# Side-Chain Chemistry at a Nanobody Interface with YjcQ

A helical surface that mixes hydrocarbon side chains with charged and polar ones poses a problem of desolvation: a binder must displace water without leaving polar groups stranded. The site considered here, on the YjcQ protein of Bacillales, is such a surface, and the binder is a nanobody (VHH).

Target sequence: MMELDKKQQVLVAIYTEYQKDLPNMSSVNHESLEMDEEIFVVALEKLLNEGLIIDVDFYLGGDYSLQTTKMTSYGLNYVEEKLGIEPTLSGAEKVKEVAKQATQFGYNELKDFASKVVAELLKG

Starting nanobody sequence: EVQLVESGGGLVQAGGSLRLSCVASGITVEDEALAWYRQPPGNERDWVATIYGTMTAVADSVKGRFTVSRDNAKNTLYLQMNSLEPEDTATYYCWDFFNDIWGQGTLVTVSS

Here is the predicted structure of the unmutated complex.
Amino acid sequence: MMELDKKQQVLVAIYTEYQKDLPNMSSVNHESLEMDEEIFVVALEKLLNEGLIIDVDFYLGGDYSLQTTKMTSYGLNYVEEKLGIEPTLSGAEKVKEVAKQATQFGYNELKDFASKVVAELLKG
Amino acid sequence: EVQLVESGGGLVQAGGSLRLSCVASGITVEDEALAWYRQPPGNERDWVATIYGTMTAVADSVKGRFTVSRDNAKNTLYLQMNSLEPEDTATYYCWDFFNDIWGQGTLVTVSS
């Protein structure tokens, strides 16, 4: 059984949204991930410091915005290596692969996220 | 090799019930995103129901009448169809989203 820390969980969510042709990066937030806001903000700060993402806005009062947030090539590679995702897949295939790999490798921390991803992809 | 085999279709009177089965091989149904689709005669294939992990969803047209489930020990997906109407007449297919594999289909005919 593999485990992901909070920073890694946030990175996977950012990665997944980034794969869309028209990403809405602000849709990745502490409420959508059901994560404590302070923990989420600390995760963002760690991701920035490690060069895995860029362009996060932090405001006085503790608010943040991912509106302009982007994955770096290093961040993309990190997630793809961690989850065993082939880099040459299309964005849509990569999103599908996130849910598949989270389930098959037993990432319990991603179980609810993967279910939401599948529900989104299979909305009839 | 991934295979899905549907069964349980047949002729039933309006108001009746049927349970469709989809036996899987080459995958573990517990780990897959699986769905039921149906194709009414002369029409396109329509989504009916989805199951993945603890998530289930059904189309509005069958809500309250159809239930999707699985039996992990038998590696089988089910569609329980109650209060059947003539409009439910279709070939029903199971589909594995992750592998993009369809079963052969099973015909359900609902008569007045």

All structures and changes in binding described below are computed predictions, not measurements. Residues are numbered sequentially along each chain rather than by an antibody scheme. Each variant is made from, and compared with, the parent sequence, meaning the best design up to that point.

## The CDR loops and the target helices

Due to Asp31→Asn in CDR1, together with Tyr52→Leu and Gly53→Asn in CDR2, the predicted interaction is reinforced. The starting nanobody has no reliable placement on the target. In the variant, Asn31 rests against target Gln104, Leu52 meets target Ser115 and Val118, and Asn53 lies along target Lys111 while hydrogen-bonding to Ser115. No single mutation can be credited from this comparison, and all three enter the parent sequence.

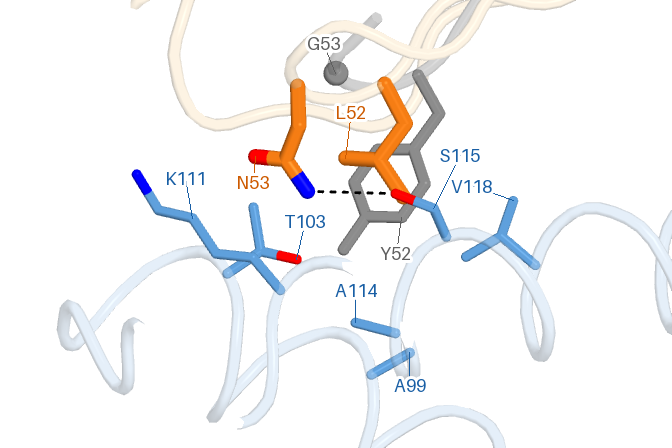
Tyr52→Leu and Gly53→Asn, with old side chains in gray, new ones in orange, and target residues including Lys111, Ser115 and Val118 in blue. In every panel, a dashed line is a polar contact in that particular model; the text goes by what most predictions agree on, which may be fewer bonds.

The Asn31→Asp variant is predicted to bind the target about as well as the parent sequence. The restored aspartate only grazes target Thr103 and Gln104, whereas asparagine sits against Gln104. This indifference suggests that the preceding gain comes mainly from the CDR2 pair. Asn31 is retained.

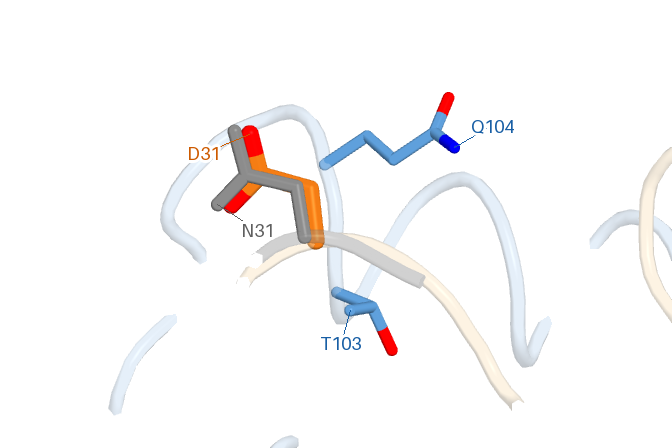
Asn31→Asp beside target Thr103 and Gln104.

Phe98→Glu, in CDR3, is likely a severe setback for binding. The phenyl ring covers target Ala99, Lys100, Thr103 and Val118, and with glutamate the nanobody can no longer be placed with confidence. A carboxylate is presumably too costly to desolvate on this largely nonpolar patch, despite the neighbouring lysine. Phe98 stays.

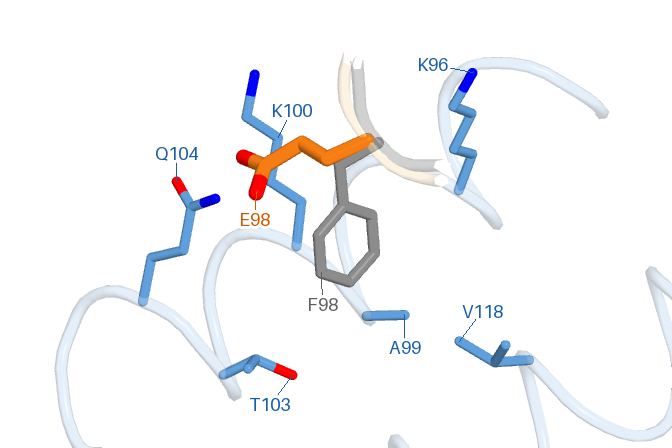
Phe98→Glu, overlaid on the parent pose, with target Ala99, Lys100, Thr103 and Val118.

When Thr50→Val is applied in CDR2, modelled binding strengthens. Both residues touch target Leu122, but valine replaces a hydroxyl with a methyl group, plausibly a better neighbour for leucine. The nanobody's framework residue Trp47 also gains contact with target Lys123. Val50 is carried forward.

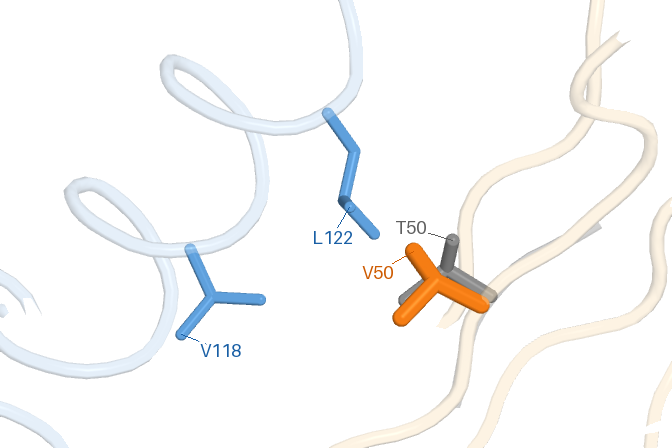
Thr50→Val near target Val118 and Leu122.

Asn53→Gly can be regarded as a large downgrade to predicted binding. Asparagine leans on target Lys111 and hydrogen-bonds both to its backbone and to target Ser115, whereas glycine maintains no lasting contact. The amide appears to fasten CDR2 to the helix, and glycine may also loosen the loop. The parent sequence keeps Asn53.

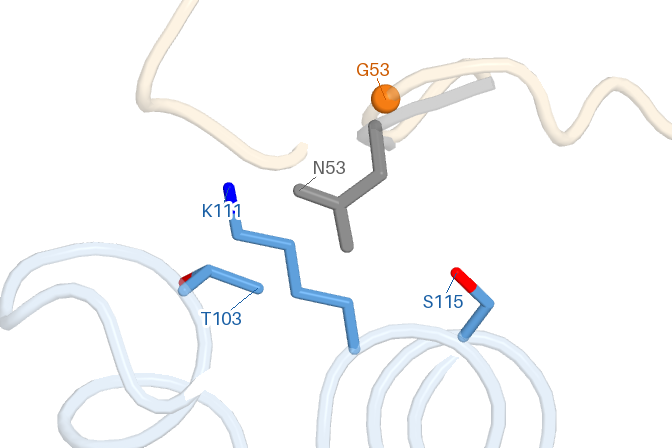
Asn53→Gly with target Thr103, Lys111 and Ser115.

## The surface around target Val118 and Leu122

With Phe97→Trp in CDR3, the predicted interaction is essentially undisturbed. The backbone hydrogen bond to target Lys96 survives, as does packing against Lys96, Val118 and Leu121. The indole gains target Ala99 but gives up Leu122, while nanobody Phe98 picks up target Gln104. The larger ring seems to redistribute contact without net benefit, and Phe97 remains.

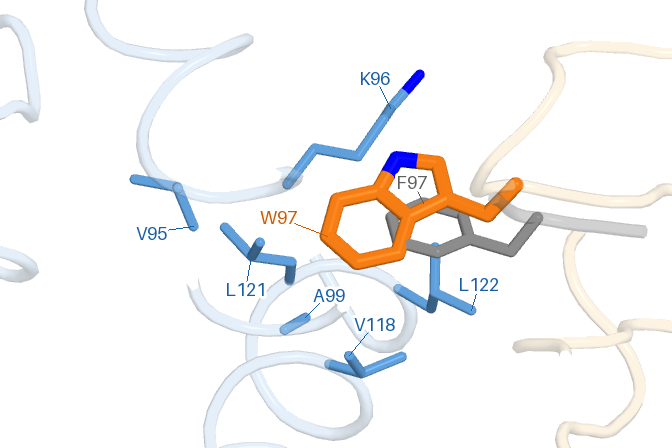
Phe97→Trp among target Lys96, Ala99, Val118, Leu121 and Leu122.

The Val50→Met variant is expected to bind the target better. Valine reaches only target Leu122, whereas the longer, flexible methionine also extends across Val118 and Ala119. This broader nonpolar coverage apparently outweighs the loss of contact between nanobody Phe97 and target Leu122. Met50 joins the parent sequence.

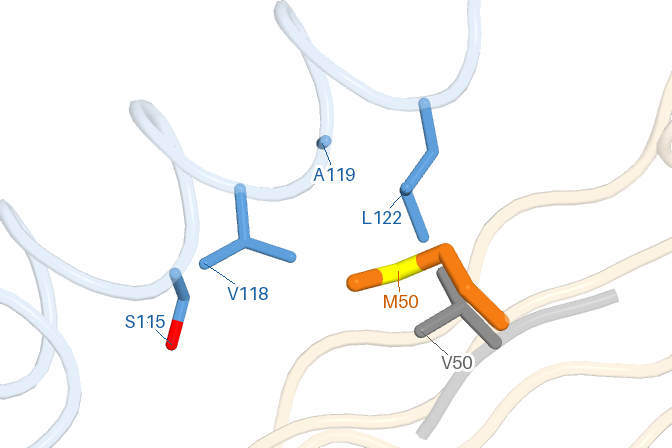
Val50→Met alongside target Val118, Ala119 and Leu122.

Phe97→Tyr is likely an improvement in binding. Tyrosine preserves the backbone hydrogen bond to target Lys96 and the packing on Lys96 and Val118, and adds Leu121, which phenylalanine does not engage in this parent sequence. In CDR2, Met55 gains contact with target Lys116. No hydrogen bond appears for the new hydroxyl, so the benefit may lie in adjusted packing. Tyr97 is adopted.

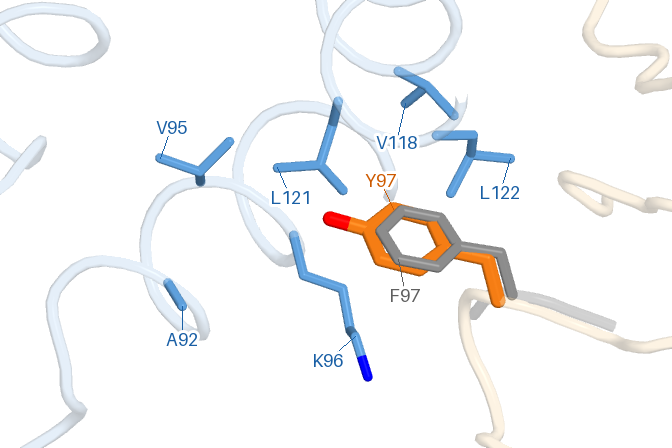
Phe97→Tyr with target Lys96, Val118 and Leu121.

When Asn31→His, Met50→Leu and Asn53→Arg are applied together, binding is predicted to weaken sharply. His31 keeps the backbone hydrogen bond to target Gln104, and Leu50 touches the same residues as methionine. Arg53, however, trades the bonds to target Lys111 and Ser115 for one to the Thr103 backbone, and brings its positive charge close to Lys111. Nanobody Leu52 also loses its backbone bond to target Ser115, and Met55 parts from target Lys116. Arginine is the most plausible cause, although it is not tested alone, and none of the three is kept.

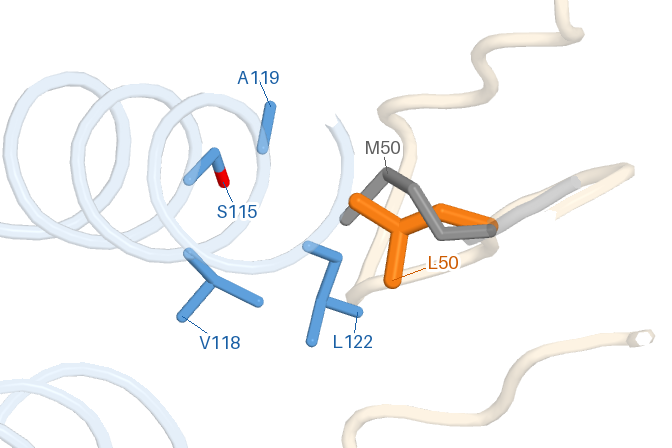
Met50→Leu beside target Val118, Ala119 and Leu122.

Tyr97→Leu amounts to a downgrade in computed binding. Leucine still meets target Lys96, Val118 and Leu121, and nanobody Leu52 gains target Ala114, but the backbone hydrogen bond to Lys96 disappears. Since phenylalanine, tryptophan and tyrosine all support that bond, an aromatic ring may hold the CDR3 main chain in position to form it. Tyr97 is retained.

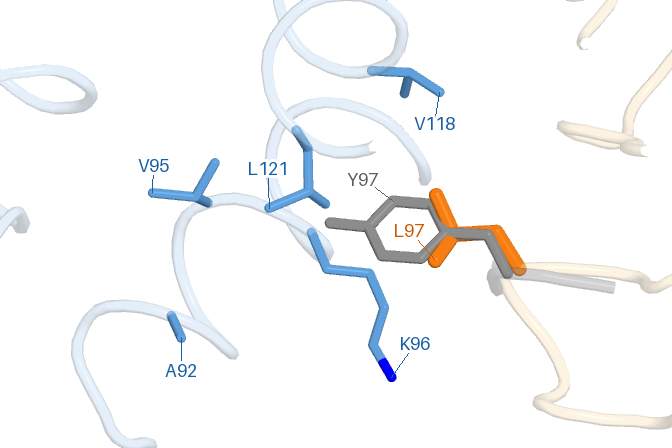
Tyr97→Leu near target Lys96, Val118 and Leu121.

Owing to Phe98→Gln, the modelled interaction is badly undermined. The parent ring lies over target Ala99, Lys100 and Thr103, while the variant has no dependable binding geometry. Because glutamine is neutral, charge alone is unlikely to explain the earlier glutamate result; both mutations remove a flat hydrophobic surface. Phe98 stays.

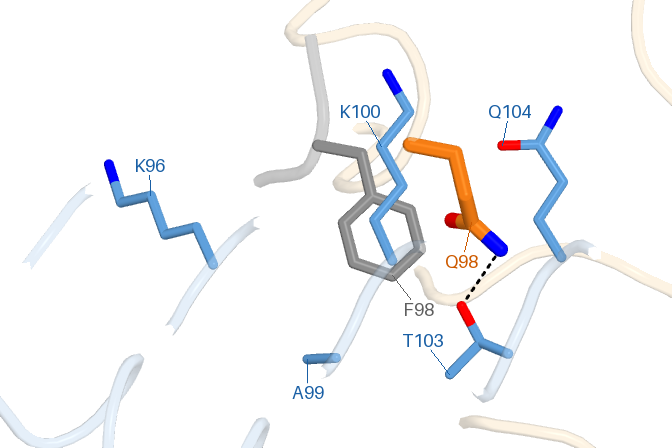
Phe98→Gln with target Ala99, Lys100 and Thr103.

## CDR2 and the region of target Ser115

The Met50→Tyr variant is predicted to bind the target far worse. Tyrosine still contacts target Val118, Ala119 and Leu122, and even adds a hydrogen bond to the Ser115 backbone, so the contacts do not explain the loss. A rigid ring may fit poorly where methionine can bend. Met50 is kept.

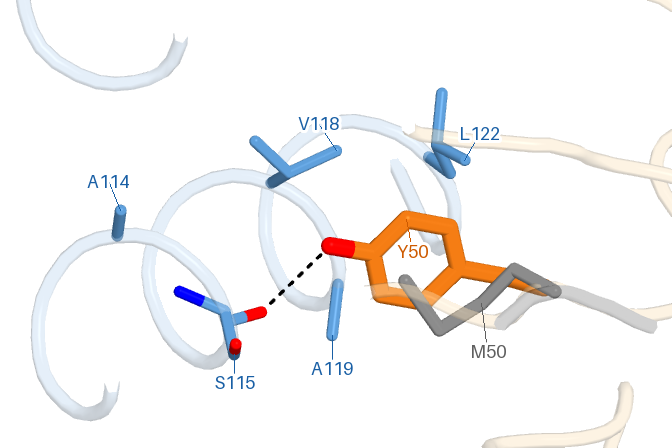
Met50→Tyr among target Ser115, Val118, Ala119 and Leu122.

The combination of Met50→Arg, Leu52→Val and Phe98→Pro is likely a major setback for binding, and yields no trustworthy pose. It introduces charge where methionine covers target Val118, Ala119 and Leu122, shortens the side chain facing Thr103, Ser115 and Val118, and removes the aromatic ring from Ala99, Lys100 and Thr103. Any of these could be damaging, and their effects cannot be separated. The parent sequence is unchanged.

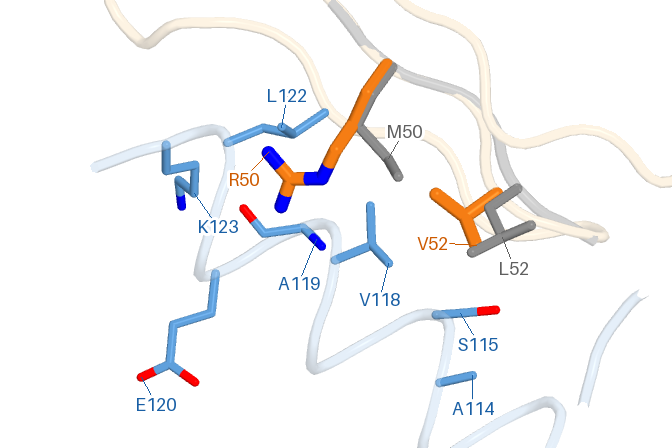
Met50→Arg and Leu52→Val, overlaid on the parent pose, with target Ser115, Val118, Ala119 and Leu122.

When Asn53→Pro is applied, binding is expected to weaken greatly. Proline touches target Thr103 but lacks the side-chain amide that bonds to Lys111 and Ser115. The surrounding interface shifts: the backbone bond of nanobody Asn31 moves from target Gln104 to Thr103, Met50 and Leu52 gain target Lys123 and Ala119 respectively, and Trp47 leaves target Leu122 and Lys123. As with glycine, the missing hydrogen bonds are a reasonable explanation. Asn53 remains.

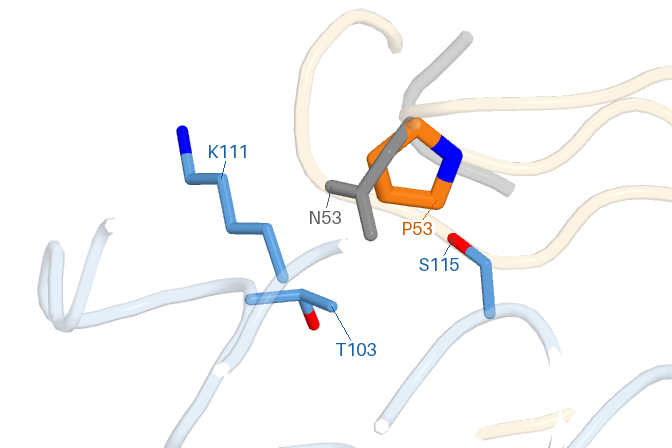
Asn53→Pro beside target Thr103, Lys111 and Ser115.

Leu52→Ser is best read as a steep downgrade to predicted binding. Leucine nestles among target Thr103, Ser115 and Val118, with its backbone hydrogen-bonded to Ser115, whereas the serine variant finds no convincing placement. A small polar side chain probably leaves this space unfilled. Leu52 is retained.

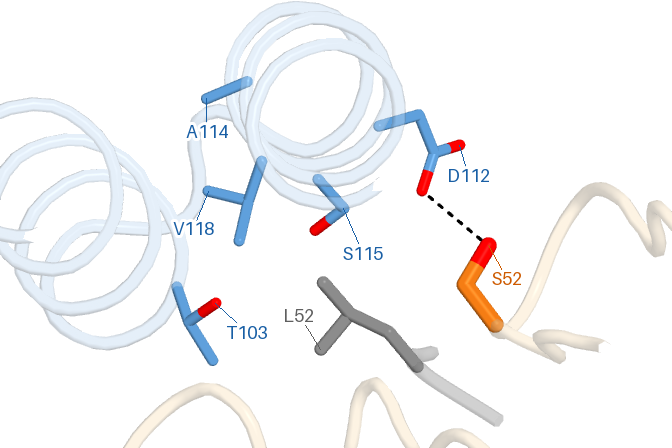
Leu52→Ser with target Thr103, Ser115 and Val118.

Due to Leu52→Phe, the computed interaction is severely undermined. The ring keeps target Ser115 but exchanges Thr103 and Val118 for Ala99 and Ala114, and the backbone bond is lost. Although nanobody Asn53 gains a hydrogen bond to target Asp112, Asn31 and Glu32 in CDR1 lose theirs to target Gln104, and Met50 separates from target Val118. Hydrophobicity alone thus seems insufficient, with the extra bulk displacing neighbouring contacts. Leu52 again stays.

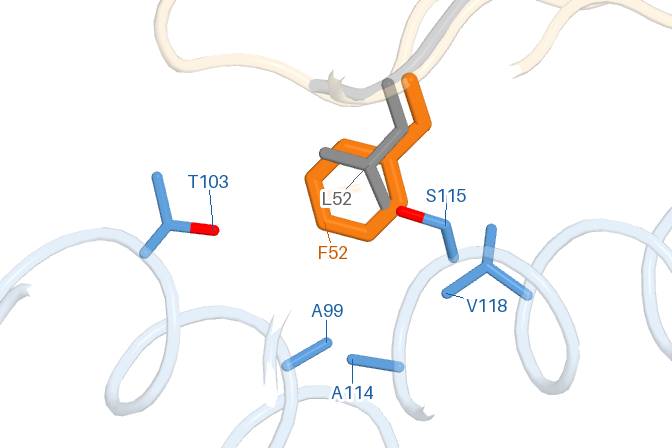
Leu52→Phe among target Ala99, Thr103, Ala114, Ser115 and Val118.

## The aromatic residues of CDR3

The Trp95→Phe variant is predicted to bind about as well as the parent sequence. The smaller ring only brushes target Leu122, on which tryptophan rests. Meanwhile nanobody Tyr97 reaches that leucine and nanobody Asp100 forms a salt bridge with target Lys96, which may compensate. Trp95 is kept.

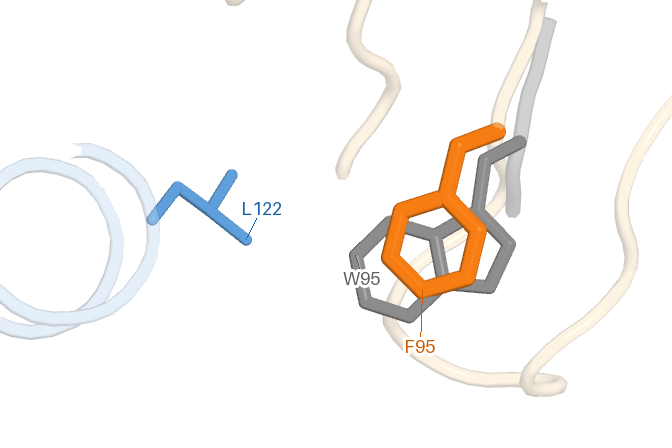
Trp95→Phe next to target Leu122.

Phe98→Trp is likely a large setback for binding. The indole retains target Ala99, Lys100 and Thr103 and adds Lys96 and Val118, but nanobody Asn31 loses its backbone hydrogen bond to target Gln104. The larger ring may wedge the partners out of alignment, although the contacts only partly account for so large a loss. Phe98 remains.

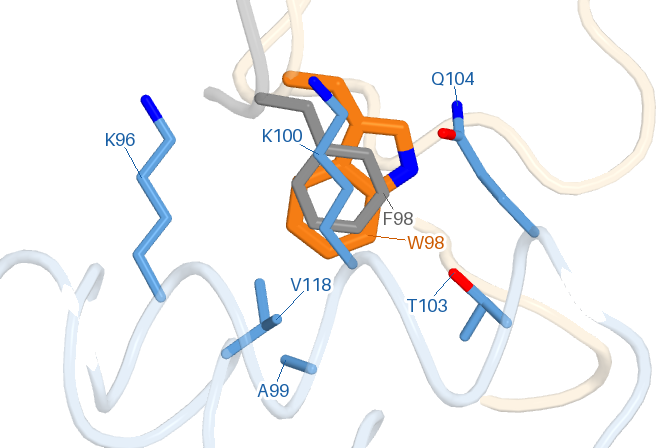
Phe98→Trp with target Lys96, Ala99, Lys100, Thr103 and Val118.

## The interface as a whole

The best design carries Asp31→Asn, Thr50→Met, Tyr52→Leu, Gly53→Asn and Phe97→Tyr. It has a confidently modelled interface and is predicted to bind far better than the starting nanobody.

Final sequence: EVQLVESGGGLVQAGGSLRLSCVASGITVENEALAWYRQPPGNERDWVAMILNTMTAVADSVKGRFTVSRDNAKNTLYLQMNSLEPEDTATYYCWDYFNDIWGQGTLVTVSS

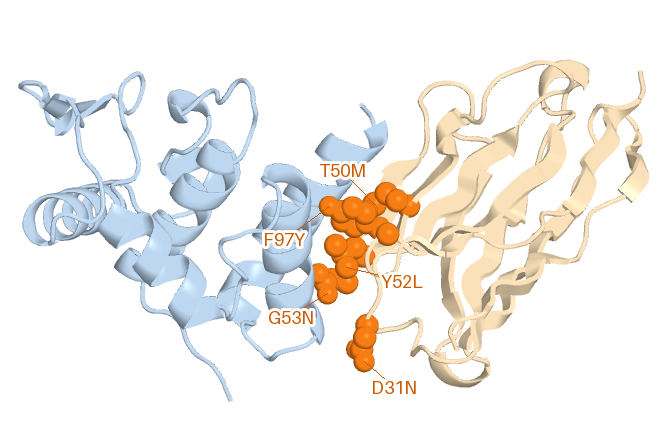
The final complex, with the target in pale blue, the nanobody in pale orange, and side chains that differ from the start as orange spheres.

The predictions favour closely fitted hydrophobic side chains in CDR2 and CDR3, accompanied by a polar anchor. Flexible Met50 spans target Val118, Ala119 and Leu122; medium-sized Leu52 fits between target Thr103, Ser115 and Val118; and Phe98 covers target Ala99, Lys100 and Thr103. Asn53 supplies the anchor, a neutral amide bonded to the target's Lys111 backbone and to Ser115. Nanobody position 97 prefers an aromatic residue, with tyrosine the best of those tried, while position 31 tolerates aspartate and position 95 phenylalanine.

The same predictions argue against polar replacements for Leu52 or Phe98, against removing the Asn53 amide, and against bulkier rings at positions 50, 52 and 98. On this surface, an added contact appears to help only when the side chain making it also fits the space available.